# A minibinder for the RNA signal recognition particle

The target is a protein chain listed as RNA signal recognition particle, possibly a single domain of it.

Target sequence: MDYVDLFALPLPKKNLAKYRRTAQIFARVIKEFGAVEYREFVGDDLHPKGMTPFTKNIKLKKGEVLVCAYIVYPSRAGRDRGNKKMMADPRMKKMMEEMSKKPLFDVKRMLYGGFKTIVRM

Starting binder sequence: MKKKKSSNGMTLFFTAIEVGAEMVAEIVSKLGGESEKEFDINESIVLKATIEGDKLTLKLTDKASGVSVTRHYKYDKKKNEYVIKKVT

Nothing here is measured in a lab: the structures and the effects on binding are all computational predictions.

## Strand 2, helix 1 and strand 5

Q: The starting design is our first reference, and its Ile51, on strand 2, has no lasting contact with the target. What impact does Ile51→Met have on binding strength?

A: Predicted binding strength is unaffected. Met51 does not engage the target either, which probably explains why, and the edit is not kept.

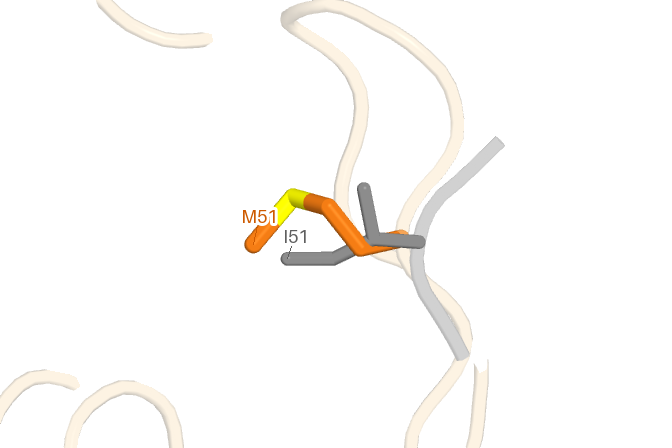
Ile51→Met is shown with the old side chain gray and the new one orange; target residues, blue in these close-ups, are too distant to appear here. Each close-up shows one of several predicted models, with close polar atoms joined by dashes; only those that persist from model to model count as bonds in the text.

Q: Binder Ala25, on helix 1, has no regular partner on the target. Would Ala25→Met count as an affinity-maturing edit?

A: No, predicted affinity stays flat. Even the longer methionine finds nothing to rest against consistently, and the reference keeps alanine.

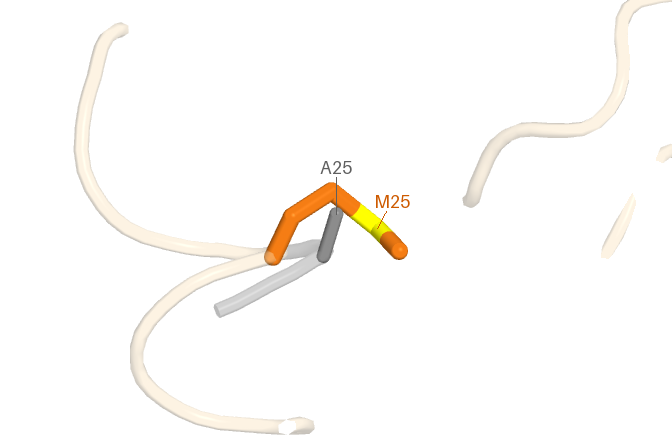
Ala25→Met is shown with no target residue near enough to draw.

Q: Binder Val87, on strand 5, lies against target Lys93, Met96 and Glu97, with a backbone hydrogen bond to Glu97. If we swap in Val87→Trp, does the binder hold on any differently?

A: Not really; the modelled hold is much as before, so valine stays. Tryptophan meets the same residues without the hydrogen bond. Binder Ala21 gains contact with target Ser100, while binder Ala16 and Val69 leave target Met96, so gains and losses may cancel.

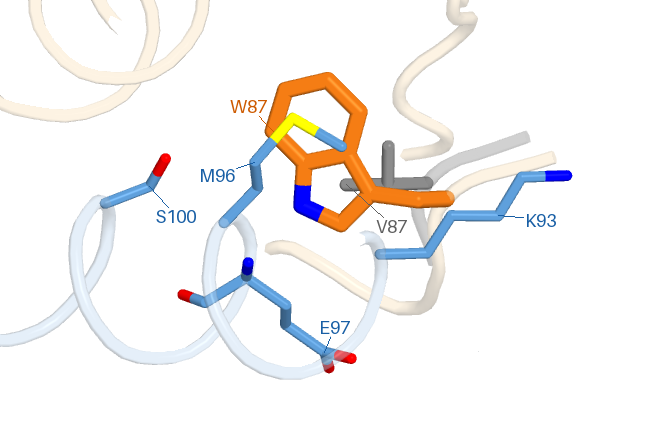
Val87→Trp is shown with target Lys93, Met96, Glu97 and Ser100.

Q: Binder Glu18, on helix 1, rests against target Lys108. Which direction does binding move with Glu18→Lys?

A: Nowhere; predicted binding stays about level, and the reference stands. The new lysine only grazes target Lys108. That a charge reversal is tolerated suggests this pairing contributes little.

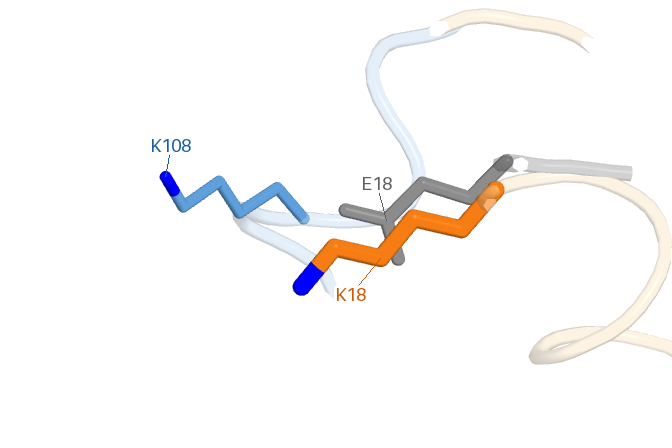
Glu18→Lys is shown beside target Lys108.

Q: Binder Gly9, on helix 1, brushes target Asn83, Lys84 and Met87, while binder Lys85, on strand 5, has no stable target contact. Does Gly9→Ser/Lys85→Thr leave binding intact?

A: Yes, predicted binding is essentially untouched. Ser9 settles against target Asn83, and Thr85 skims target Glu97. Binder Ala21 picks up target Ser100, but binder Met10 loses target Phe26 and binder Val87 loses target Met96. This looks like an even trade, and neither edit is kept.

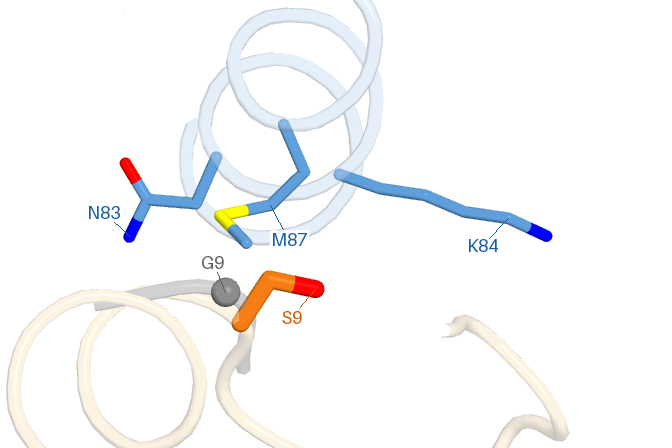
Gly9→Ser is shown with target Asn83, Lys84 and Met87.

## Around target Met96 and Glu97

Q: Binder Ile17, on helix 1, sits against target Met96 and Met99, and binder Ile84, on strand 5, against target Lys101. Is binding gained or reduced with Ile17→Glu/Ile84→Lys?

A: Predicted binding is sharply reduced, and the mutant is dropped. It cannot be placed reliably on the target, so there are no new contacts to read. Burying a carboxylate among methionines could be costly, as could setting lysine beside lysine, but this mutant cannot separate the two.

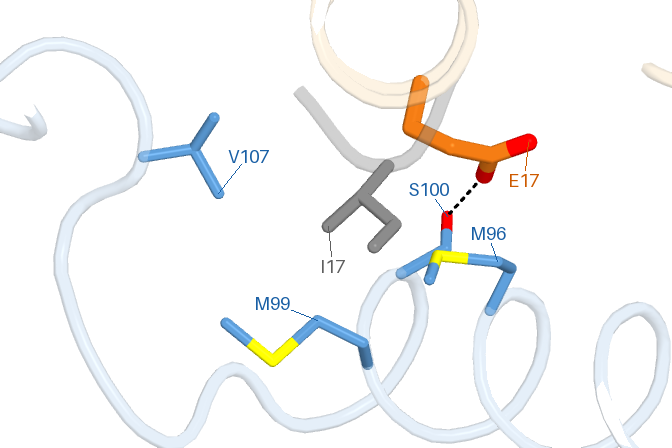
Ile17→Glu is shown with target Met96, Met99, Ser100 and Val107.

Q: Binder Ile17 touches those same methionines, and binder Lys86, on strand 5, just reaches target Glu97. What does Ile17→Val/Lys86→Ala do to binding strength?

A: Computed binding strength is about the same, and the reference is unchanged. Val17 still meets target Met96 and Met99, and Ala86 still grazes target Glu97. A slightly smaller hydrophobic side chain seems sufficient at position 17.

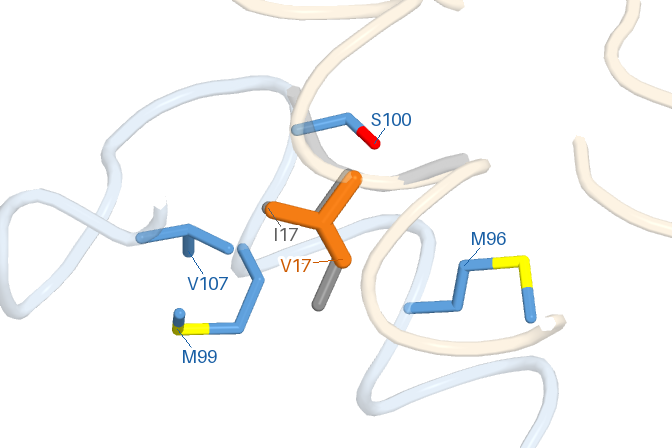
Ile17→Val is shown with target Met96, Met99, Ser100 and Val107.

Q: Binder Phe14, on helix 1, nestles against target Phe7, Val107 and Met110, while binder Val87 meets target Lys93, Met96 and Glu97. Would Phe14→Val/Val87→Leu mature affinity?

A: No, it erodes predicted affinity and is set aside. Val14 retains only target Val107, and Leu87 only target Lys93. Binder Ile17 gains target Val107, but binder Ala16 loses target Met96. Removing the aromatic ring is a plausible cause, although both edited positions shed contacts.

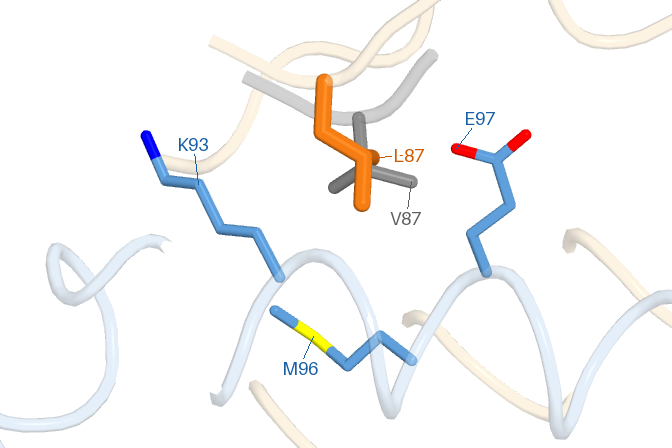
Val87→Leu is shown with target Lys93, Met96 and Glu97.

Q: Binder Glu22, on helix 1, forms a salt bridge with target Lys108 but lies near the like charge of target Asp106. Binder Val87 still touches target Lys93, Met96 and Glu97. With Glu22→Tyr/Val87→Asp swapped in, does the binder hold on any differently?

A: Yes, it is predicted to hold on better, and this mutant becomes the reference. Tyr22 leans on target Lys108. Asp87 keeps the backbone hydrogen bond to target Glu97, but gives up valine's packing and brings a negative charge near that glutamate. Binder Ala21 gains contact with target Ser100, and binder Arg71 with target Met96. Relief of the repulsion near target Asp106 may help, though neither edit is tested alone.

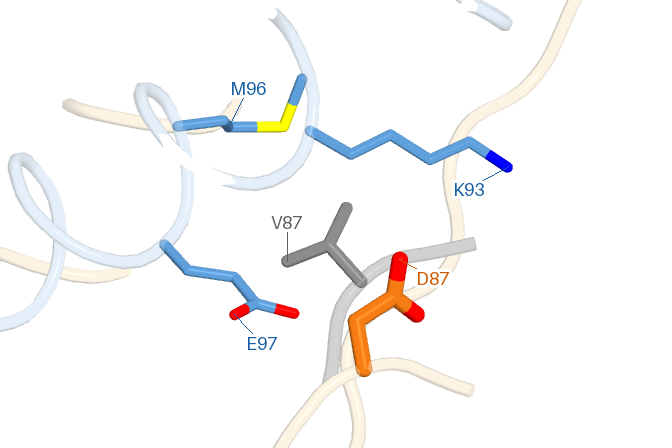
Val87→Asp is shown with target Lys93, Met96 and Glu97.

## The target stretch from Met96 to Lys108

Q: Binder Glu18 still rests against target Lys108 in the new reference. Which way does binding move with Glu18→Tyr?

A: Predicted binding stays flat, so glutamate remains. Tyr18 touches the same lysine, and binder Ser65 loses contact with target Lys84. With acidic, basic and aromatic side chains faring alike, position 18 appears permissive.

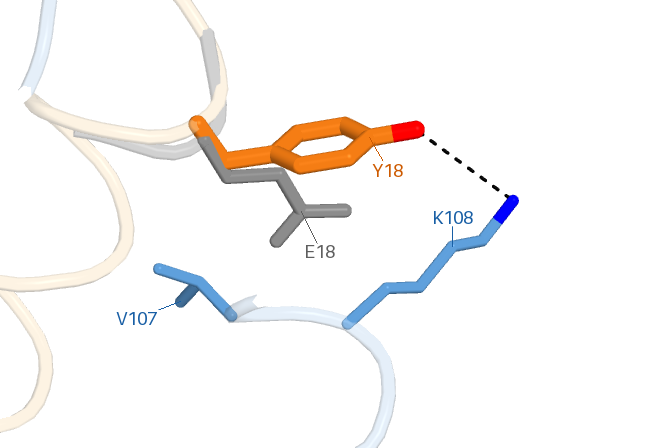
Glu18→Tyr is shown with target Val107 and Lys108.

Q: Binder Ala21, on helix 1, tucks against target Ser100 and Pro103. Does Ala21→Leu leave binding intact?

A: Yes, modelled binding hardly changes, and the edit is not adopted. Leu21 keeps both partners, binder Met10 gains a backbone hydrogen bond to target Tyr112, and binder Ser65 leaves target Lys84. There seems to be room for extra nonpolar bulk, but little reward for it.

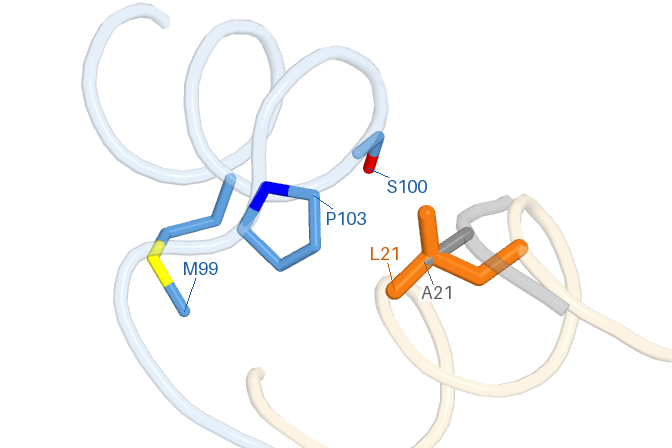
Ala21→Leu is shown with target Met99, Ser100 and Pro103.

Q: Binder Arg71, on strand 4, lies along target Met96 and hydrogen-bonds to target Ser100. Is binding gained or reduced with Arg71→Gln?

A: Gained, by prediction, and Gln71 joins the reference. Glutamine keeps the bond to target Ser100 without touching Met96, and binder Asp87 now forms a salt bridge with target Lys93. A shorter, neutral side chain may sit more comfortably beside this nonpolar patch, or the new salt bridge may contribute.

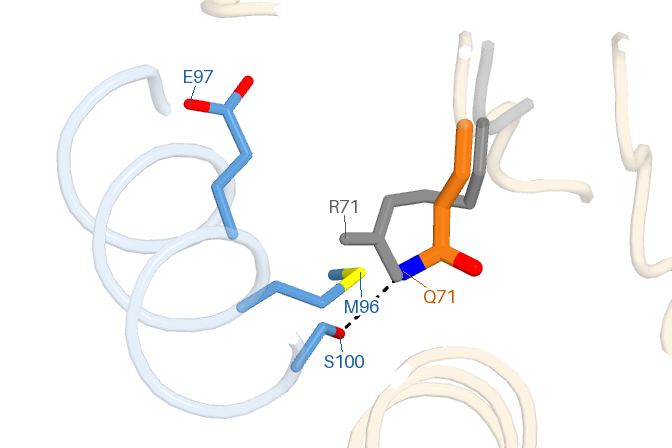
Arg71→Gln is shown with target Met96, Glu97 and Ser100.

Q: Binder Ile17 continues to cover target Met96 and Met99. How does Ile17→Ser affect binding strength?

A: Predicted binding strength decreases, so isoleucine stays. Ser17 reaches target Met99 but no longer Met96. Valine kept both, which suggests that serine is too small and polar for this spot.

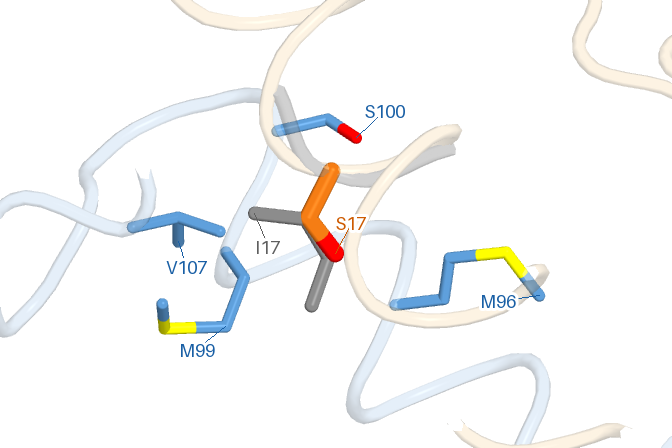
Ile17→Ser is shown with target Met96, Met99, Ser100 and Val107.

Q: Binder Gly9 lightly touches target Asn83, Lys84 and Met87, and binder Ile17 lies on target Met96 and Met99. Is Gly9→Ser/Ile17→Ser an affinity-maturing combination?

A: No, predicted affinity falls steeply, and both edits are discarded. Ser9 only brushes glycine's old neighbors, and Ser17 again keeps just target Met99. Binder Met10 also loses target Phe7, and binder Tyr22 loses target Lys108. The drop exceeds that of Ile17→Ser alone, so Ser9, tolerated earlier alongside Thr85, may become costly once the helix is less well anchored.

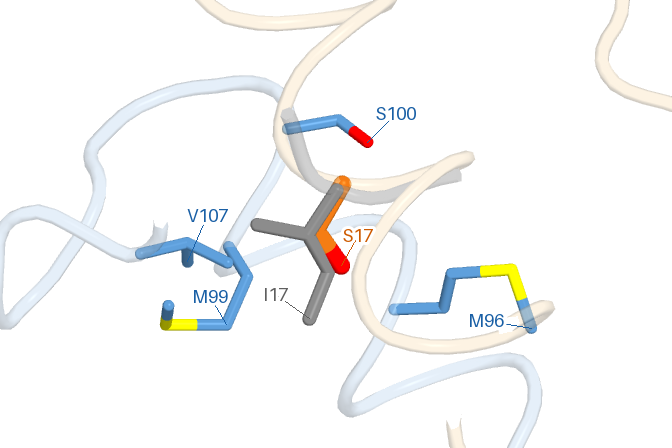
The double mutant's Ile17→Ser is shown with target Met96, Met99, Ser100 and Val107.

## Helix 1 and the loop before it

Q: Binder Asn8, in the loop, touches and hydrogen-bonds to target Tyr112. Binder Met10, on helix 1, is surrounded by target Phe7, Phe26, Asn83, Met86 and Tyr112. If we swap in Asn8→Trp/Met10→Thr, does the binder's hold change?

A: Yes, its predicted hold weakens, and the reference stands. Trp8 lies against target Lys84, while Thr10 keeps only target Tyr112, adding a hydrogen bond to it. Binder Ser7 also gains that tyrosine, but binder Phe14 loses target Phe7, binder Val67 loses target Lys84, and binder Asp87 loses its salt bridge. Threonine probably cannot fill the space methionine occupied, though Trp8 may share the blame.

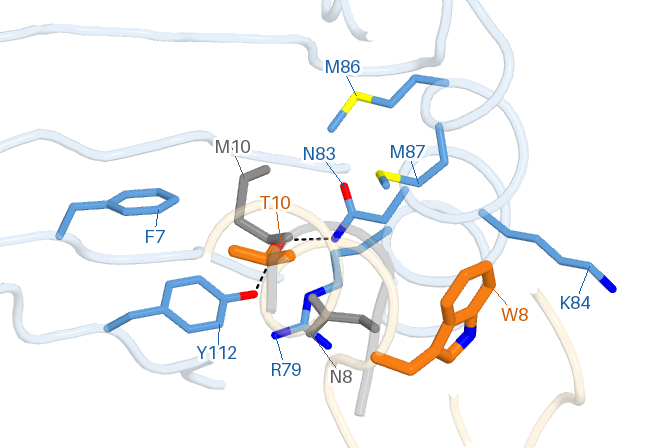
Asn8→Trp/Met10→Thr is shown with target residues including Phe7, Asn83, Lys84, Met86 and Tyr112.

Q: Binder Ser6, also in the loop, makes glancing contact with target Arg76. In which direction does Ser6→Glu move binding?

A: In neither; computed binding stays flat, and serine remains. Glu6 likewise only skims the arginine, so the opposite charges probably meet too loosely to matter.

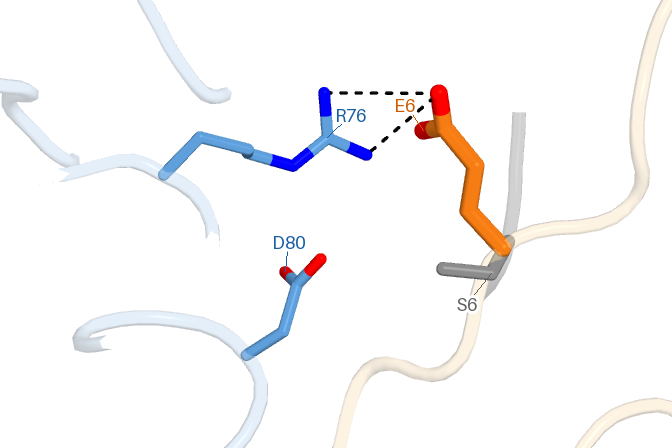
Ser6→Glu is shown with target Arg76 and Asp80.

Q: On helix 1, binder Phe13 presses into target Met87, Met92, Met95 and Met96, and binder Phe14 into target Phe7, Val107 and Met110. Does Phe13→Ile/Phe14→Met leave binding intact?

A: No, it severely impairs predicted binding and is not kept. Ile13 touches target Met86, Met87 and Met96 but misses Met92 and Met95. Met14 keeps target Val107 and Met110 but loses Phe7. Binder Ala16 and Val69 also come away from target Met96. Broad rings pack well against methionine and other aromatics, so hydrophobicity alone may not replace them. How the loss divides between the edits is unknown.

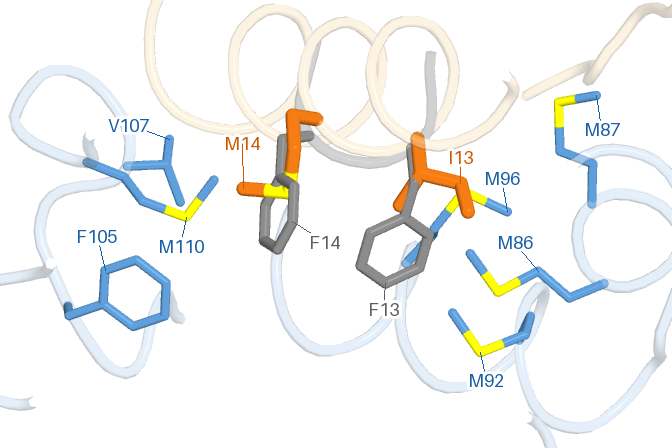
Phe13→Ile/Phe14→Met is shown with target Met86, Met87, Met92, Met96, Phe105, Val107 and Met110.

## The target stretch from Lys93 to Pro103

Q: Binder Ala21 sits against target Ser100 and Pro103, and its backbone hydrogen-bonds to that of Ser100. Is binding gained or reduced with Ala21→Asp?

A: Predicted binding is reduced, so alanine stays. Asp21 keeps target Pro103 but loses both interactions with Ser100. Since leucine was tolerated, charge or polarity is a likelier problem than size.

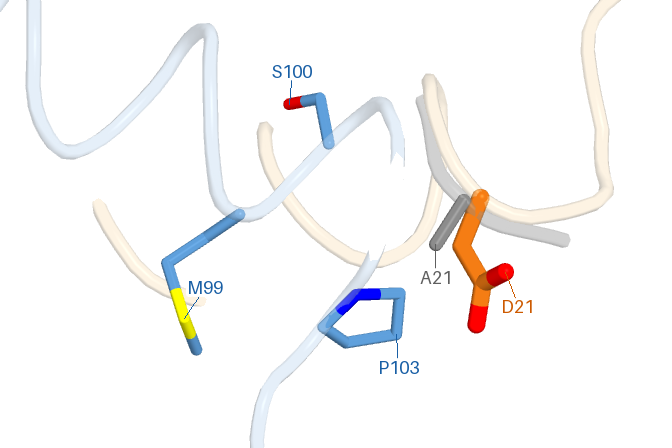
Ala21→Asp is shown with target Met99, Ser100 and Pro103.

Q: Binder Asp87 has a salt bridge to target Lys93 and a backbone hydrogen bond to target Glu97, whose negative charge is close to its own. What impact does Asp87→Val have on binding strength?

A: Predicted binding strength increases, and this mutant becomes the reference. The restored valine rests against target Lys93, Met96 and Glu97, although target Ser100 loses its packing with binder Ala21 and its hydrogen bond to binder Gln71. Nonpolar contact without repulsion seems worth more here than the salt bridge. This also hints that Tyr22 drove the earlier gain of Glu22→Tyr/Val87→Asp, though position 71 has changed since then.

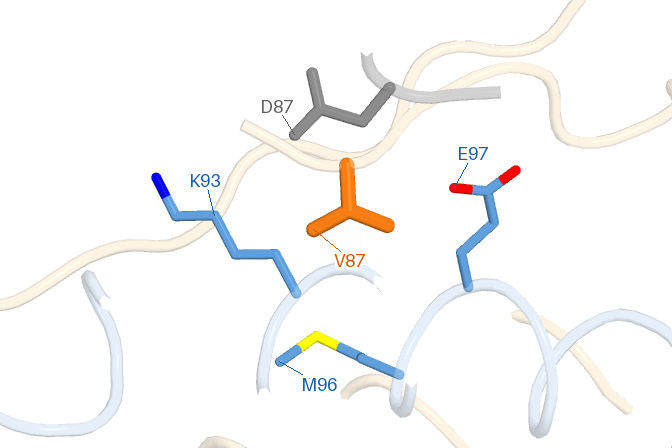
Asp87→Val is shown with target Lys93, Met96 and Glu97, with the old binder laid onto the new pose.

## The whole interface

The best design carries Glu22→Tyr/Arg71→Gln relative to the start. It is predicted to bind far better, and its interface is modelled with confidence.

Final binder sequence: MKKKKSSNGMTLFFTAIEVGAYMVAEIVSKLGGESEKEFDINESIVLKATIEGDKLTLKLTDKASGVSVTQHYKYDKKKNEYVIKKVT

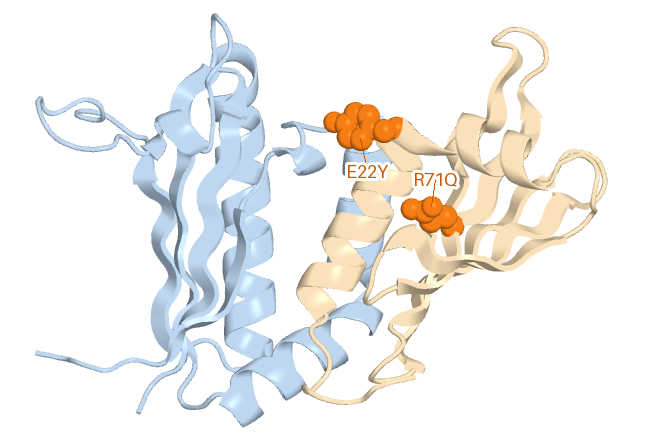
The final complex is shown with the target pale blue, the binder pale orange and the side chains that differ from the start as orange spheres.

The predictions favor a hydrophobic helix face laid against the target's methionine-rich surface, carried by binder Met10, Phe13, Phe14 and Ile17. Position 17 has the clearest evidence: it needs a nonpolar side chain, such as isoleucine or valine, that spans target Met96 and Met99. A long nonpolar residue at 10 and aromatic rings at 13 and 14 also appear favored, though that rests on double mutants. Binder Asn8 adds hydrogen bonds to target Asn83 and Tyr112, and binder Leu12, Val67, Val69 and Ile84 extend the packing.

Around that core, the predictions favor a binder with glutamine over arginine at 71, valine over aspartate at 87, probably tyrosine over glutamate at 22, and alanine or leucine at 21. They argue against small polar residues at the hydrophobic anchors and against acidic side chains at 21, 87 and probably 17. The edits tried at binder positions 6, 18, 25 and 51 make little predicted difference.